Side-chain swaps in a nanobody against toxin Y4kP

How can one binder suit both a helical face, where hydrophobic side chains lie beside acidic ones, and a neighbouring strand that mixes an aromatic ring with positive charge? This site on the bacterial toxin Y4kP poses that problem to a nanobody. All structures and changes in binding described here are computed, not measured.

Target sequence: MRVKWLRQALLDLDEIATYINADSPAIAAKVVVNIITAVSLLREQQGIGRAGRVPGTKELLVTGLPYIVPYRVKDETVQILRVYHTSRKWPNRL

Starting nanobody: QLQLVESGGGLVQPGGSLRLSCEASGFTISGYPSYWYRQAPGKQRELVAFISARGIPVYADSVKGRFTISRDNAKNTVYLQMNSLRPEDTAIYYCVTYPPDGDLIDIYWGKGTPVTVSS

Predicted complex (target, then binder):
């Protein structure tokens, strides 16, 4: 199944990497790789996320990192909706 | 028609340098992040470097200080300057960008350019 990103999800990832890079450039690269790698698992295993806080979504927990990736399956596509830090308050709608 | 054309790979001795280019056509790369990945034989693809939408470079530990990613928006091209090459840098190097597709954005991979570092 194809994985596609909302533009905001890509901007979330870019902002995370830029923020970390200011103090820890090597960590920024590892975080980006880990998030992209975790998301790539959804190509074959769309059900590994937990039920999302927003109805109709699931949430992928990025192992070992404080990030959550909300996604949905629509039109034979895994759609990556956002990339959030686990301490961030979620909206009830995406 | 969307295209990513990588070039600049080849055979080089340890300590040598190569400059990879990735020219995009059919879409504009400015305003989106661009990435260089590599895949060595028998290994998974790994991120080497990316340049953020705002032009900020980020590097994997294994290449920091040796590789430089840059983007020339006027030429719609992403570069990877690779210095002080080592045998462990041997891989196929892929350019990755995000061409727009309506409200959704798909990852688009180039065909790859092989780099061999051998004594």
């Amino acid at each position: 199944m194809r994985v596609k990103w909302l533009r905001q999800a890509l901007l979330d990832l870019d902002e995370i990497a830029t923020y970390i890079n200011a103090d820890s450039p090597a960590i920024a690269a590892k975080v980006v790789v880990n998030i992209i790698t975790a998301v790539s698992l959804l190509r074959e295993q769309q059900g590994i996320g937990r039920a999302g806080r927003v109805p109709g979504t699931k949430e992928l927990l990025v192992t070992g990192l404080p990030y959550i990736v909300p996604y949905r399956v629509k039109d034979e596509t895994v759609q990556i909706l956002r990339v959030y830090h686990t301490s961030r308050k979620w909206p009830n709608r995406l | 028609q969307l295209q990513l054309v990588e070039s600049g790979g080849g055979l080089v001795q340890p300590g040598g340098s190569l400059r990879l280019s990735c020219e995009a056509s059919g879409f504009t790369i400015s305003g989106y992040p661009s990435y260089w990945y590599r895949q060595a034989p028998g290994k998974q693809r790994e991120l080497v470097a990316f340049i953020s939408a705002r032009g900020i470079p980020v590097y994997a530990d294994s290449v920091k200080g040796r590789f430089t990613i840059s983007r020339d928006n006027a030429k719609n091209t992403v570069y990877l300057q690779m210095n002080s090459l080592r045998p462990e840098d041997t891989a196929i190097y892929y350019c990755v960008t995000y061409p727009p597709d309506g409200d959704l954005i798909d990852i688009y991979w180039g065909k790859g350019t092989p780099v061999t570092v051998s004594s």

Numbering runs sequentially along each chain rather than by an antibody scheme. Every swap is made in the binder and judged against the reference, the best design so far.

Step 1. Does Tyr32→Asp + Ser52→Lys + Asp106→Leu weaken the interaction with the target?

Result: Yes, the predicted interaction weakens, and the start remains the reference. Originally, Tyr32 in CDR1 hydrogen-bonds to target Arg7, Ser52 in CDR2 grazes target Asp14 and Thr18, and Asp106 in CDR3 rests against target Lys4. The variant cannot be placed reliably, so its contacts offer no explanation.

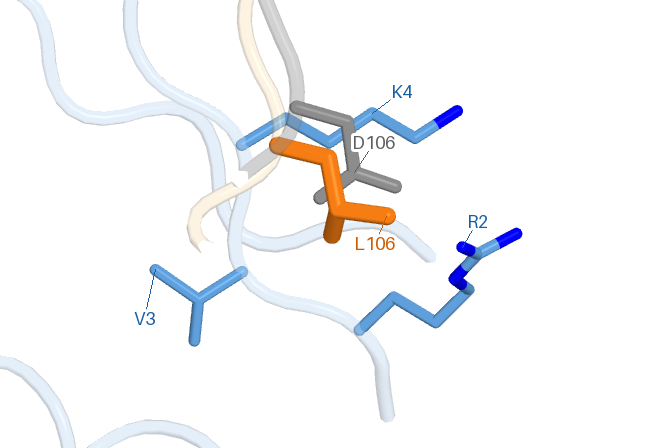
Asp106→Leu is shown near target Arg2, Val3 and Lys4, with the old side chain gray, the new one orange and the target's residues blue. These views use one predicted model apiece and draw its polar contacts as dashes; the text goes by what most predictions agree on, which may be fewer bonds.

Step 2. Is Tyr32→Phe + Tyr98→His a help, a hindrance or neither?

Result: A predicted help, and both swaps are carried forward. Lacking the hydroxyl, binder Phe32 gives up target Arg7 and meets the hydrophobic Leu10, which CDR3 position 98 touches with either ring. Binder Ser52 and Arg54 gain polar contacts with target Asp14, although some helix packing is lost. Neither swap can be credited alone.

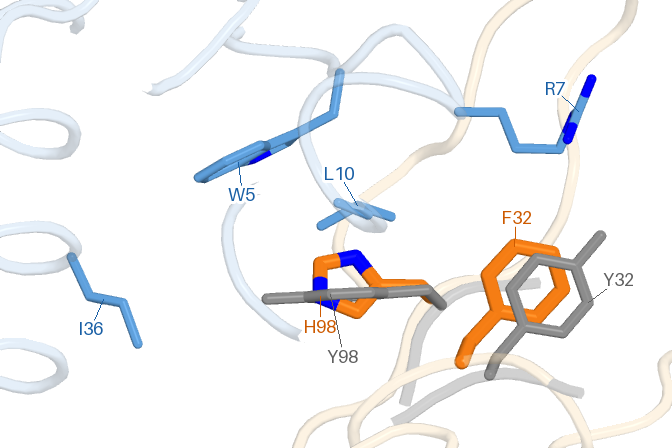
Tyr98→His and Tyr32→Phe are shown with target Trp5, Arg7, Leu10 and Ile36.

Step 3. Is it correct that Phe32→Val + Tyr35→Met + Arg54→Tyr outperforms the reference?

Result: Incorrect; it is predicted to underperform badly and is dropped. The binder's shorter Val32 no longer reaches target Leu10, while Met35 keeps the contact with target Ile36. Uncharged Tyr54 lies against target Asp14 without arginine's salt bridge or the backbone hydrogen bond. The losses at either 32 or 54 could matter.

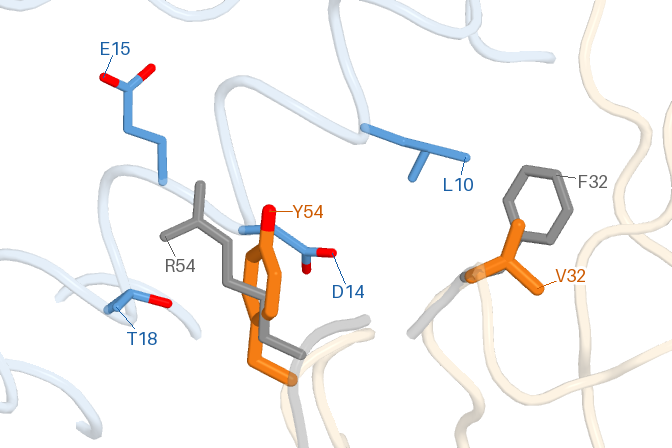
Arg54→Tyr and Phe32→Val appear with target Leu10, Asp14, Glu15 and Thr18.

Step 4. Is the binder improved by Ile56→His + Asp101→Glu + Leu104→Ser?

Result: It appears not; predicted binding worsens sharply, and the reference stands. In the reference, Ile56 of CDR2 touches target Thr18 and Asn21, while in CDR3 Asp101 forms a salt bridge with target Lys4 and Leu104 lies against target Lys4 and Gln79. Making two hydrophobic residues polar plausibly costs packing, but the variant has no dependable pose to confirm it.

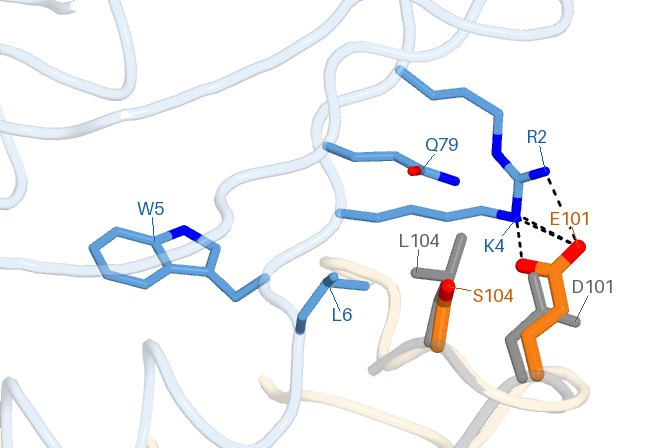
Leu104→Ser and Asp101→Glu are drawn near target Lys4, Leu6 and Gln79.

Step 5. Does Tyr59→His + Leu104→Tyr weaken the interaction?

Result: Yes, the modelled interaction weakens, so neither swap is kept. Binder position 59 only skims the target with either residue. Tyr104 trades target Lys4 for Leu6 and hydrogen-bonds to target Arg72 and Gln79, but its neighbour Ile105 loses packing against target Trp5. The new hydrogen bonds may not repay the disturbed fit.

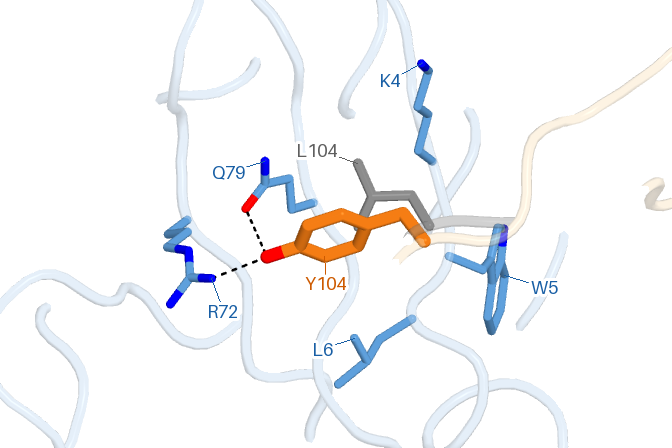
Leu104→Tyr is shown among target Lys4, Trp5, Leu6, Arg72 and Gln79.

Step 6. What is the verdict on Ser52→Thr + Val58→Ile + His98→Tyr: help, hindrance or neither?

Result: A help to predicted binding, and this variant becomes the reference. Binder Thr52 packs against target Asp14 where serine made a hydrogen bond. In CDR2, Ile58 extends valine's contact with target Ala29 to Ala17, Asn21 and Ala28, whose small alanines plausibly leave room for the extra carbon. Binder Tyr98 reaches target Trp5 as well as Leu10. Together, these gains seem to outweigh losses that include the salt bridge from binder Arg54.

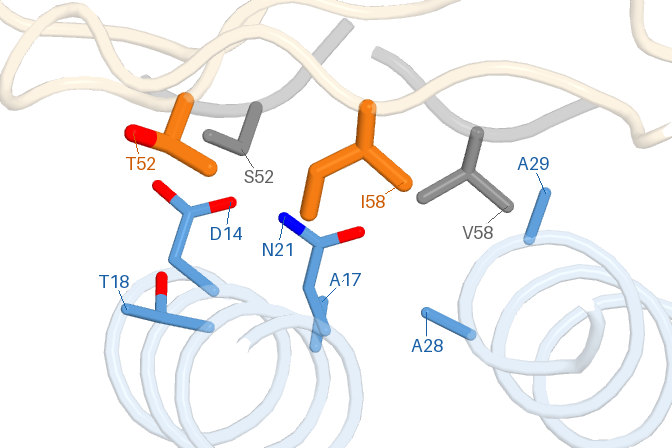
Val58→Ile and Ser52→Thr appear with target Asp14, Ala17, Asn21, Ala28 and Ala29.

Step 7. Is it correct that Thr52→Glu + Ile58→Tyr + Asp101→Trp outperforms the reference?

Result: Incorrect; its computed binding is far poorer, and it is set aside. No trustworthy pose emerges, so the reasons are conjecture. Binder Glu52 could repel target Asp14, Tyr58 could overfill the alanine patch that isoleucine covers, and Trp101 cannot form a salt bridge with target Lys4.

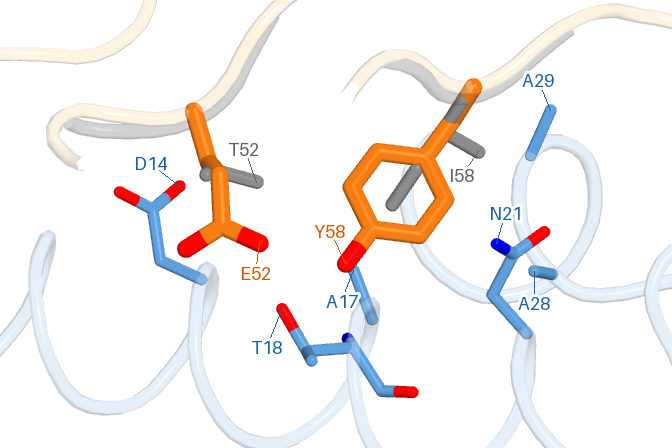
Ile58→Tyr and Thr52→Glu are laid onto the reference pose near target Asp14, Ala17, Asn21 and Ala29.

Step 8. Is the binder improved by Pro33→Lys + Leu104→Tyr?

Result: It appears not; predicted binding is much worse, and the reference holds. Pro33 in CDR1 normally sits against target Asp14, and Leu104 against target Lys4, Leu6 and Gln79. Lysine might seem a natural partner for aspartate, but removing proline may loosen the loop. The variant's placement is too uncertain to test that idea.

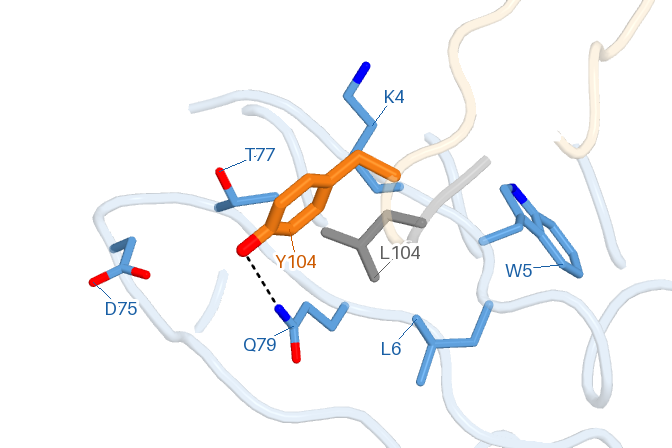
Leu104→Tyr is drawn with target Lys4, Leu6, Asp75, Thr77 and Gln79.

Step 9. Does Tyr98→Leu weaken the interaction?

Result: Yes, it greatly weakens the predicted interaction, so tyrosine stays. Leucine keeps target Leu10 but loses Trp5. The CDR3 backbone gains hydrogen bonds to target Arg7, while binder Asp101 loses its salt bridge with target Lys4. This suggests that the ring both supplies packing and helps position the loop.

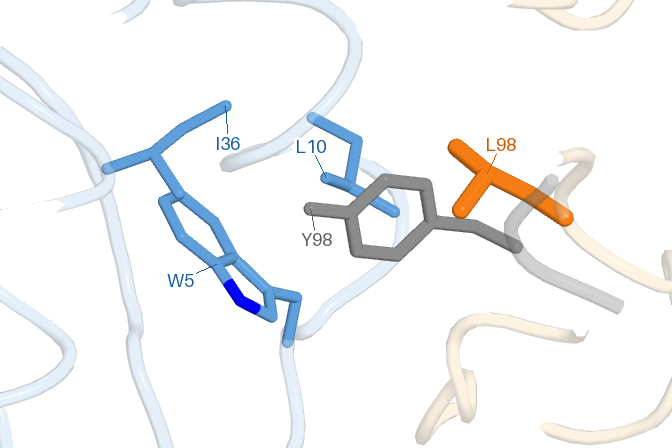
Tyr98→Leu is shown beside target Trp5, Leu10 and Ile36.

Step 10. Is Tyr98→His + Ile107→Thr a help, a hindrance or neither?

Result: Neither, really; predicted binding is about level, and the reference is unchanged. Binder His98 holds target Leu10 but not Trp5, and position 107 remains marginal. Binder Phe32 and Tyr35 gain contacts as Pro33 and Asp106 lose theirs. Since histidine and leucine both give up target Trp5, a flat ring may matter more than that particular contact.

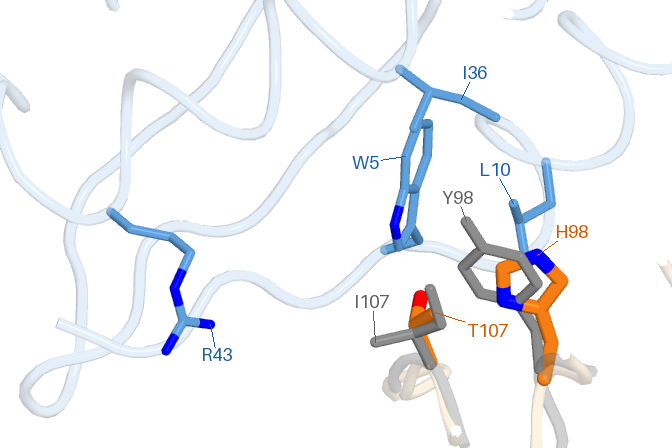
Tyr98→His and Ile107→Thr appear with target Trp5, Leu10, Ile36 and Arg43.

Step 11. Is it correct that Asp101→Trp + Leu104→Tyr outperforms the reference?

Result: Incorrect; it is predicted to fall far short and is discarded. Binder Tyr104 retains leucine's partners and adds hydrogen bonds to target Arg72 and Gln79, but Trp101 finds no lasting contact. The missing salt bridge to target Lys4 is a likely cost, although this pair does not isolate it.

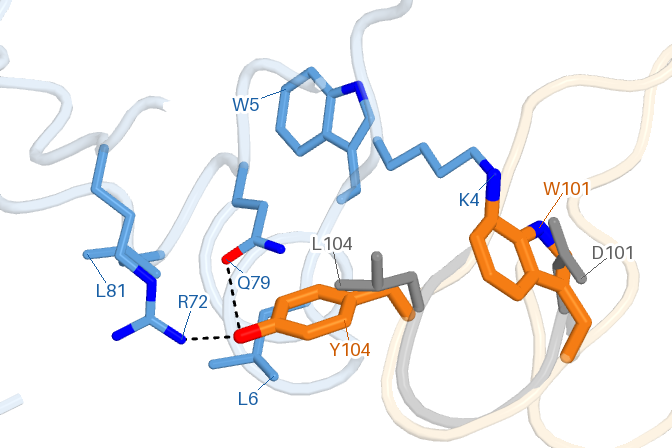
Leu104→Tyr and Asp101→Trp are drawn near target Lys4, Leu6, Arg72 and Gln79.

Step 12. Is the binder improved by Ile29→Val + Tyr98→Leu?

Result: It appears not; modelled binding worsens greatly, and neither swap is retained. Position 29 in CDR1 has no stable target contact before or after, while binder Leu98 again loses target Trp5. Step 9 suggests that the leucine is enough to explain the drop.

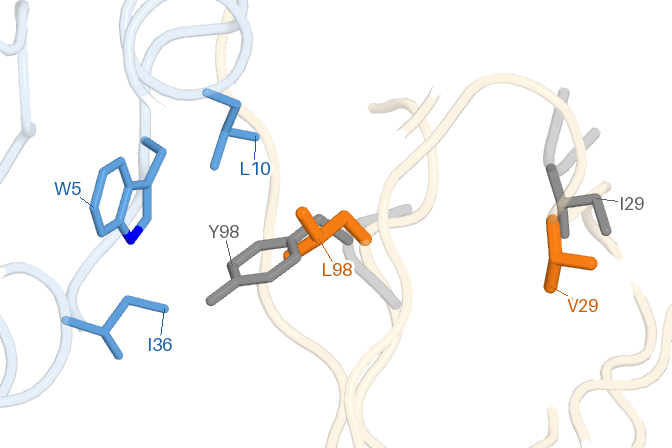
Tyr98→Leu and Ile29→Val are shown with target Trp5, Leu10 and Ile36.

Step 13. Does Ile105→Leu weaken the interaction?

Result: No, the predicted interaction tightens, and Leu105 joins the reference. With either isomer, this CDR3 residue makes a backbone-to-backbone hydrogen bond with target Trp5 and lies against target Arg7 and Leu10. These unchanged contacts do not explain the gain. Moving the branch one carbon farther from the backbone may simply improve the fit.

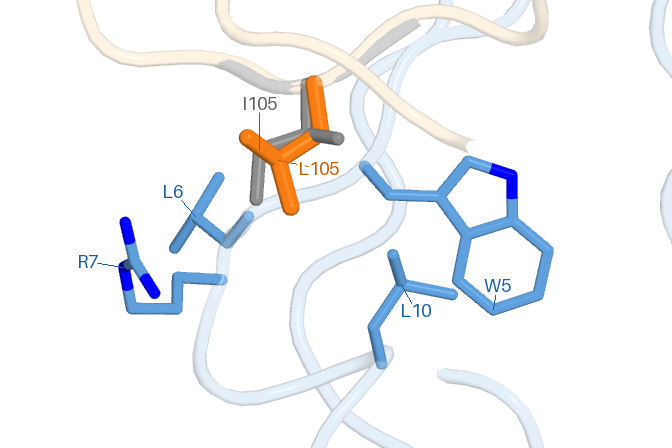
Ile105→Leu appears beside target Trp5, Leu6, Arg7 and Leu10.

Step 14. What is the verdict on Tyr98→Met: help, hindrance or neither?

Result: A predicted hindrance, though milder than leucine, and tyrosine stays. Methionine reaches both target Trp5 and Leu10, just as tyrosine does. A flexible chain presumably meets those partners less effectively than a broad, rigid ring.

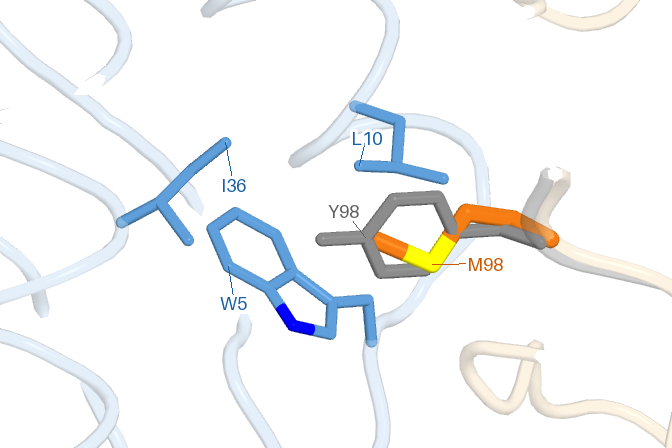
Tyr98→Met is drawn with target Trp5, Leu10 and Ile36.

Step 15. Is it correct that Phe50→Asn + Ile58→Leu + Leu104→Val outperforms the reference?

Result: Incorrect; predicted binding is far weaker, and the reference stands. In CDR2, Phe50 covers target Ala17 and Val32, whereas polar asparagine merely brushes the latter. Binder Leu58 keeps only target Asn21, and the shorter Val104 loses target Leu6. Hydrophobic contact shrinks at all three positions, so the cost may be shared.

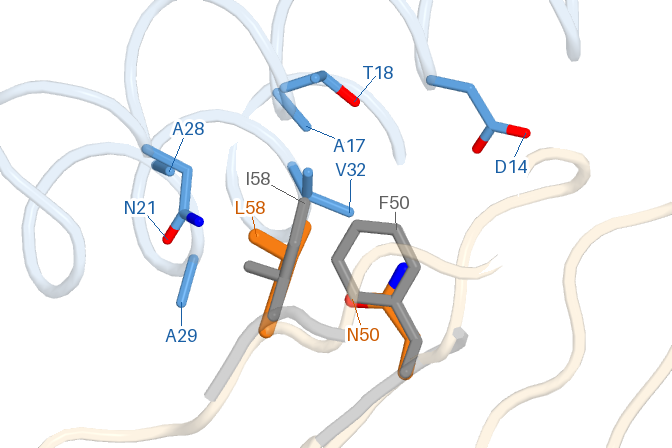
Ile58→Leu and Phe50→Asn are shown near target Ala17, Asn21, Ala28, Ala29 and Val32.

Step 16. Is the binder improved by Thr52→Asn + Tyr98→Val?

Result: It appears not; computed binding falls steeply, and both swaps are dropped. Binder Asn52 gains a hydrogen bond to target Asp14, but binder Pro33 and Ala53 lose their hold on that residue. Val98 lacks the ring and misses target Trp5. Either swap could be responsible.

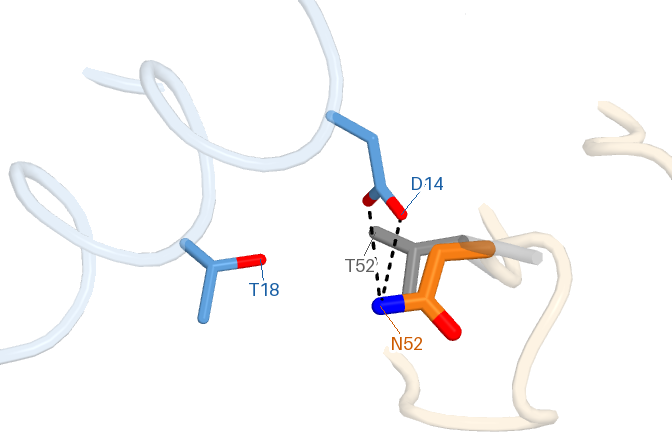
Thr52→Asn appears beside target Asp14 and Thr18.

Step 17. Does Thr52→His weaken the interaction?

Result: Yes, the predicted interaction weakens severely, so threonine remains. Histidine still touches target Asp14, but that residue loses its packing with binder Pro33 and its hydrogen bond to the backbone of binder Ala53. Binder Gly31 also loses its backbone bond to target Arg7. The bulkier ring probably pushes its neighbours out of place.

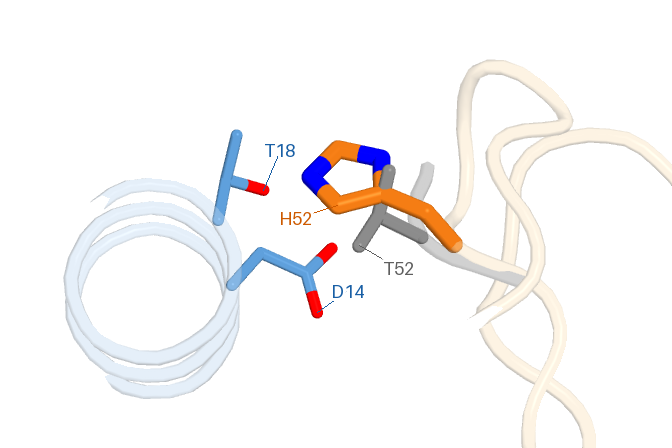
Thr52→His is drawn with target Asp14 and Thr18.

Step 18. Is Phe50→Tyr a help, a hindrance or neither?

Result: Neither, really, in the prediction, and phenylalanine is kept. The ring still covers target Ala17 and Val32, and the added hydroxyl hydrogen-bonds to target Asp14. That gain may be offset by the cost of shedding water, or by binder Pro33 losing contact with the same aspartate.

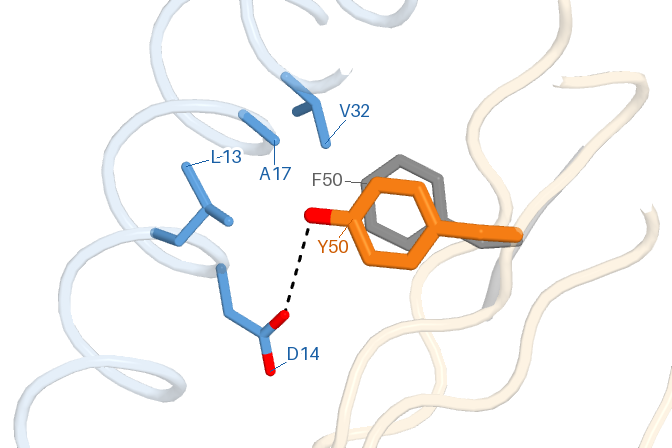
Phe50→Tyr is shown among target Leu13, Asp14, Ala17 and Val32.

Step 19. Is it correct that Ile58→Leu + Leu105→Gly outperforms the reference?

Result: Incorrect; it is predicted to underperform by a wide margin and is not adopted. Binder Gly105 has no side chain to lay against target Arg7 and Leu10, and the backbone bond to target Trp5 disappears too. Binder Leu58 keeps target Ala28 and Ala29 but trades Ala17 and Asn21 for Val32. The nanobody shifts on the target, as might follow from losing an anchor.

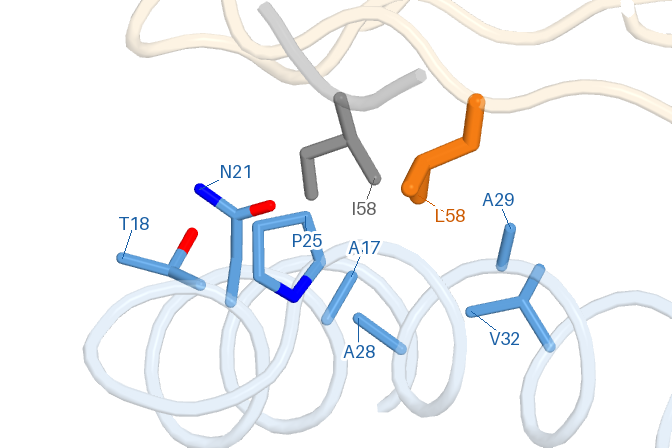
Ile58→Leu appears with target Ala17, Asn21, Ala28, Ala29 and Val32.

The best design overall is the reference from step 13, predicted to bind far better than the start. It carries Tyr32→Phe + Ser52→Thr + Val58→Ile + Ile105→Leu, with position 98 back at its original tyrosine.

Final nanobody: QLQLVESGGGLVQPGGSLRLSCEASGFTISGFPSYWYRQAPGKQRELVAFITARGIPIYADSVKGRFTISRDNAKNTVYLQMNSLRPEDTAIYYCVTYPPDGDLLDIYWGKGTPVTVSS

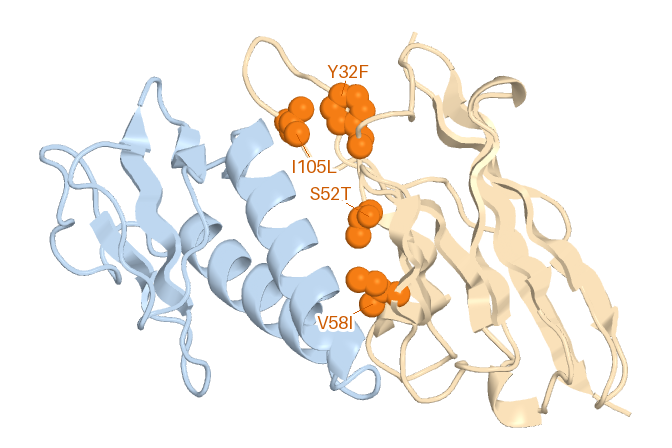
The whole final complex shows the target in pale blue and the binder in pale orange, with side chains that differ from the start as orange spheres.

What does this target want from a binder? Around the target's Trp5 and Leu10, the predictions favor an aromatic ring at binder position 98 and leucine at 105, with its backbone bonded to the target strand. Beside target Lys4, they favor keeping binder Asp101 and Leu104, although neither was varied alone. On the helices, they favor phenylalanine or tyrosine at binder position 50, isoleucine at 58 over the alanine patch, and a compact residue such as threonine at 52, leaving room for binder Pro33 and Ala53 around target Asp14. The evidence for Phe32, Thr52 and Ile58 as improvements comes from combined swaps.

The predictions argue against non-aromatic residues at binder position 98 and bulk at 52 and, less directly, against charge at 52, tyrosine at 104, and stripping hydrophobic surface from 50, 104 or 105. An added hydrogen bond is no assurance of better predicted binding when the packing around it suffers.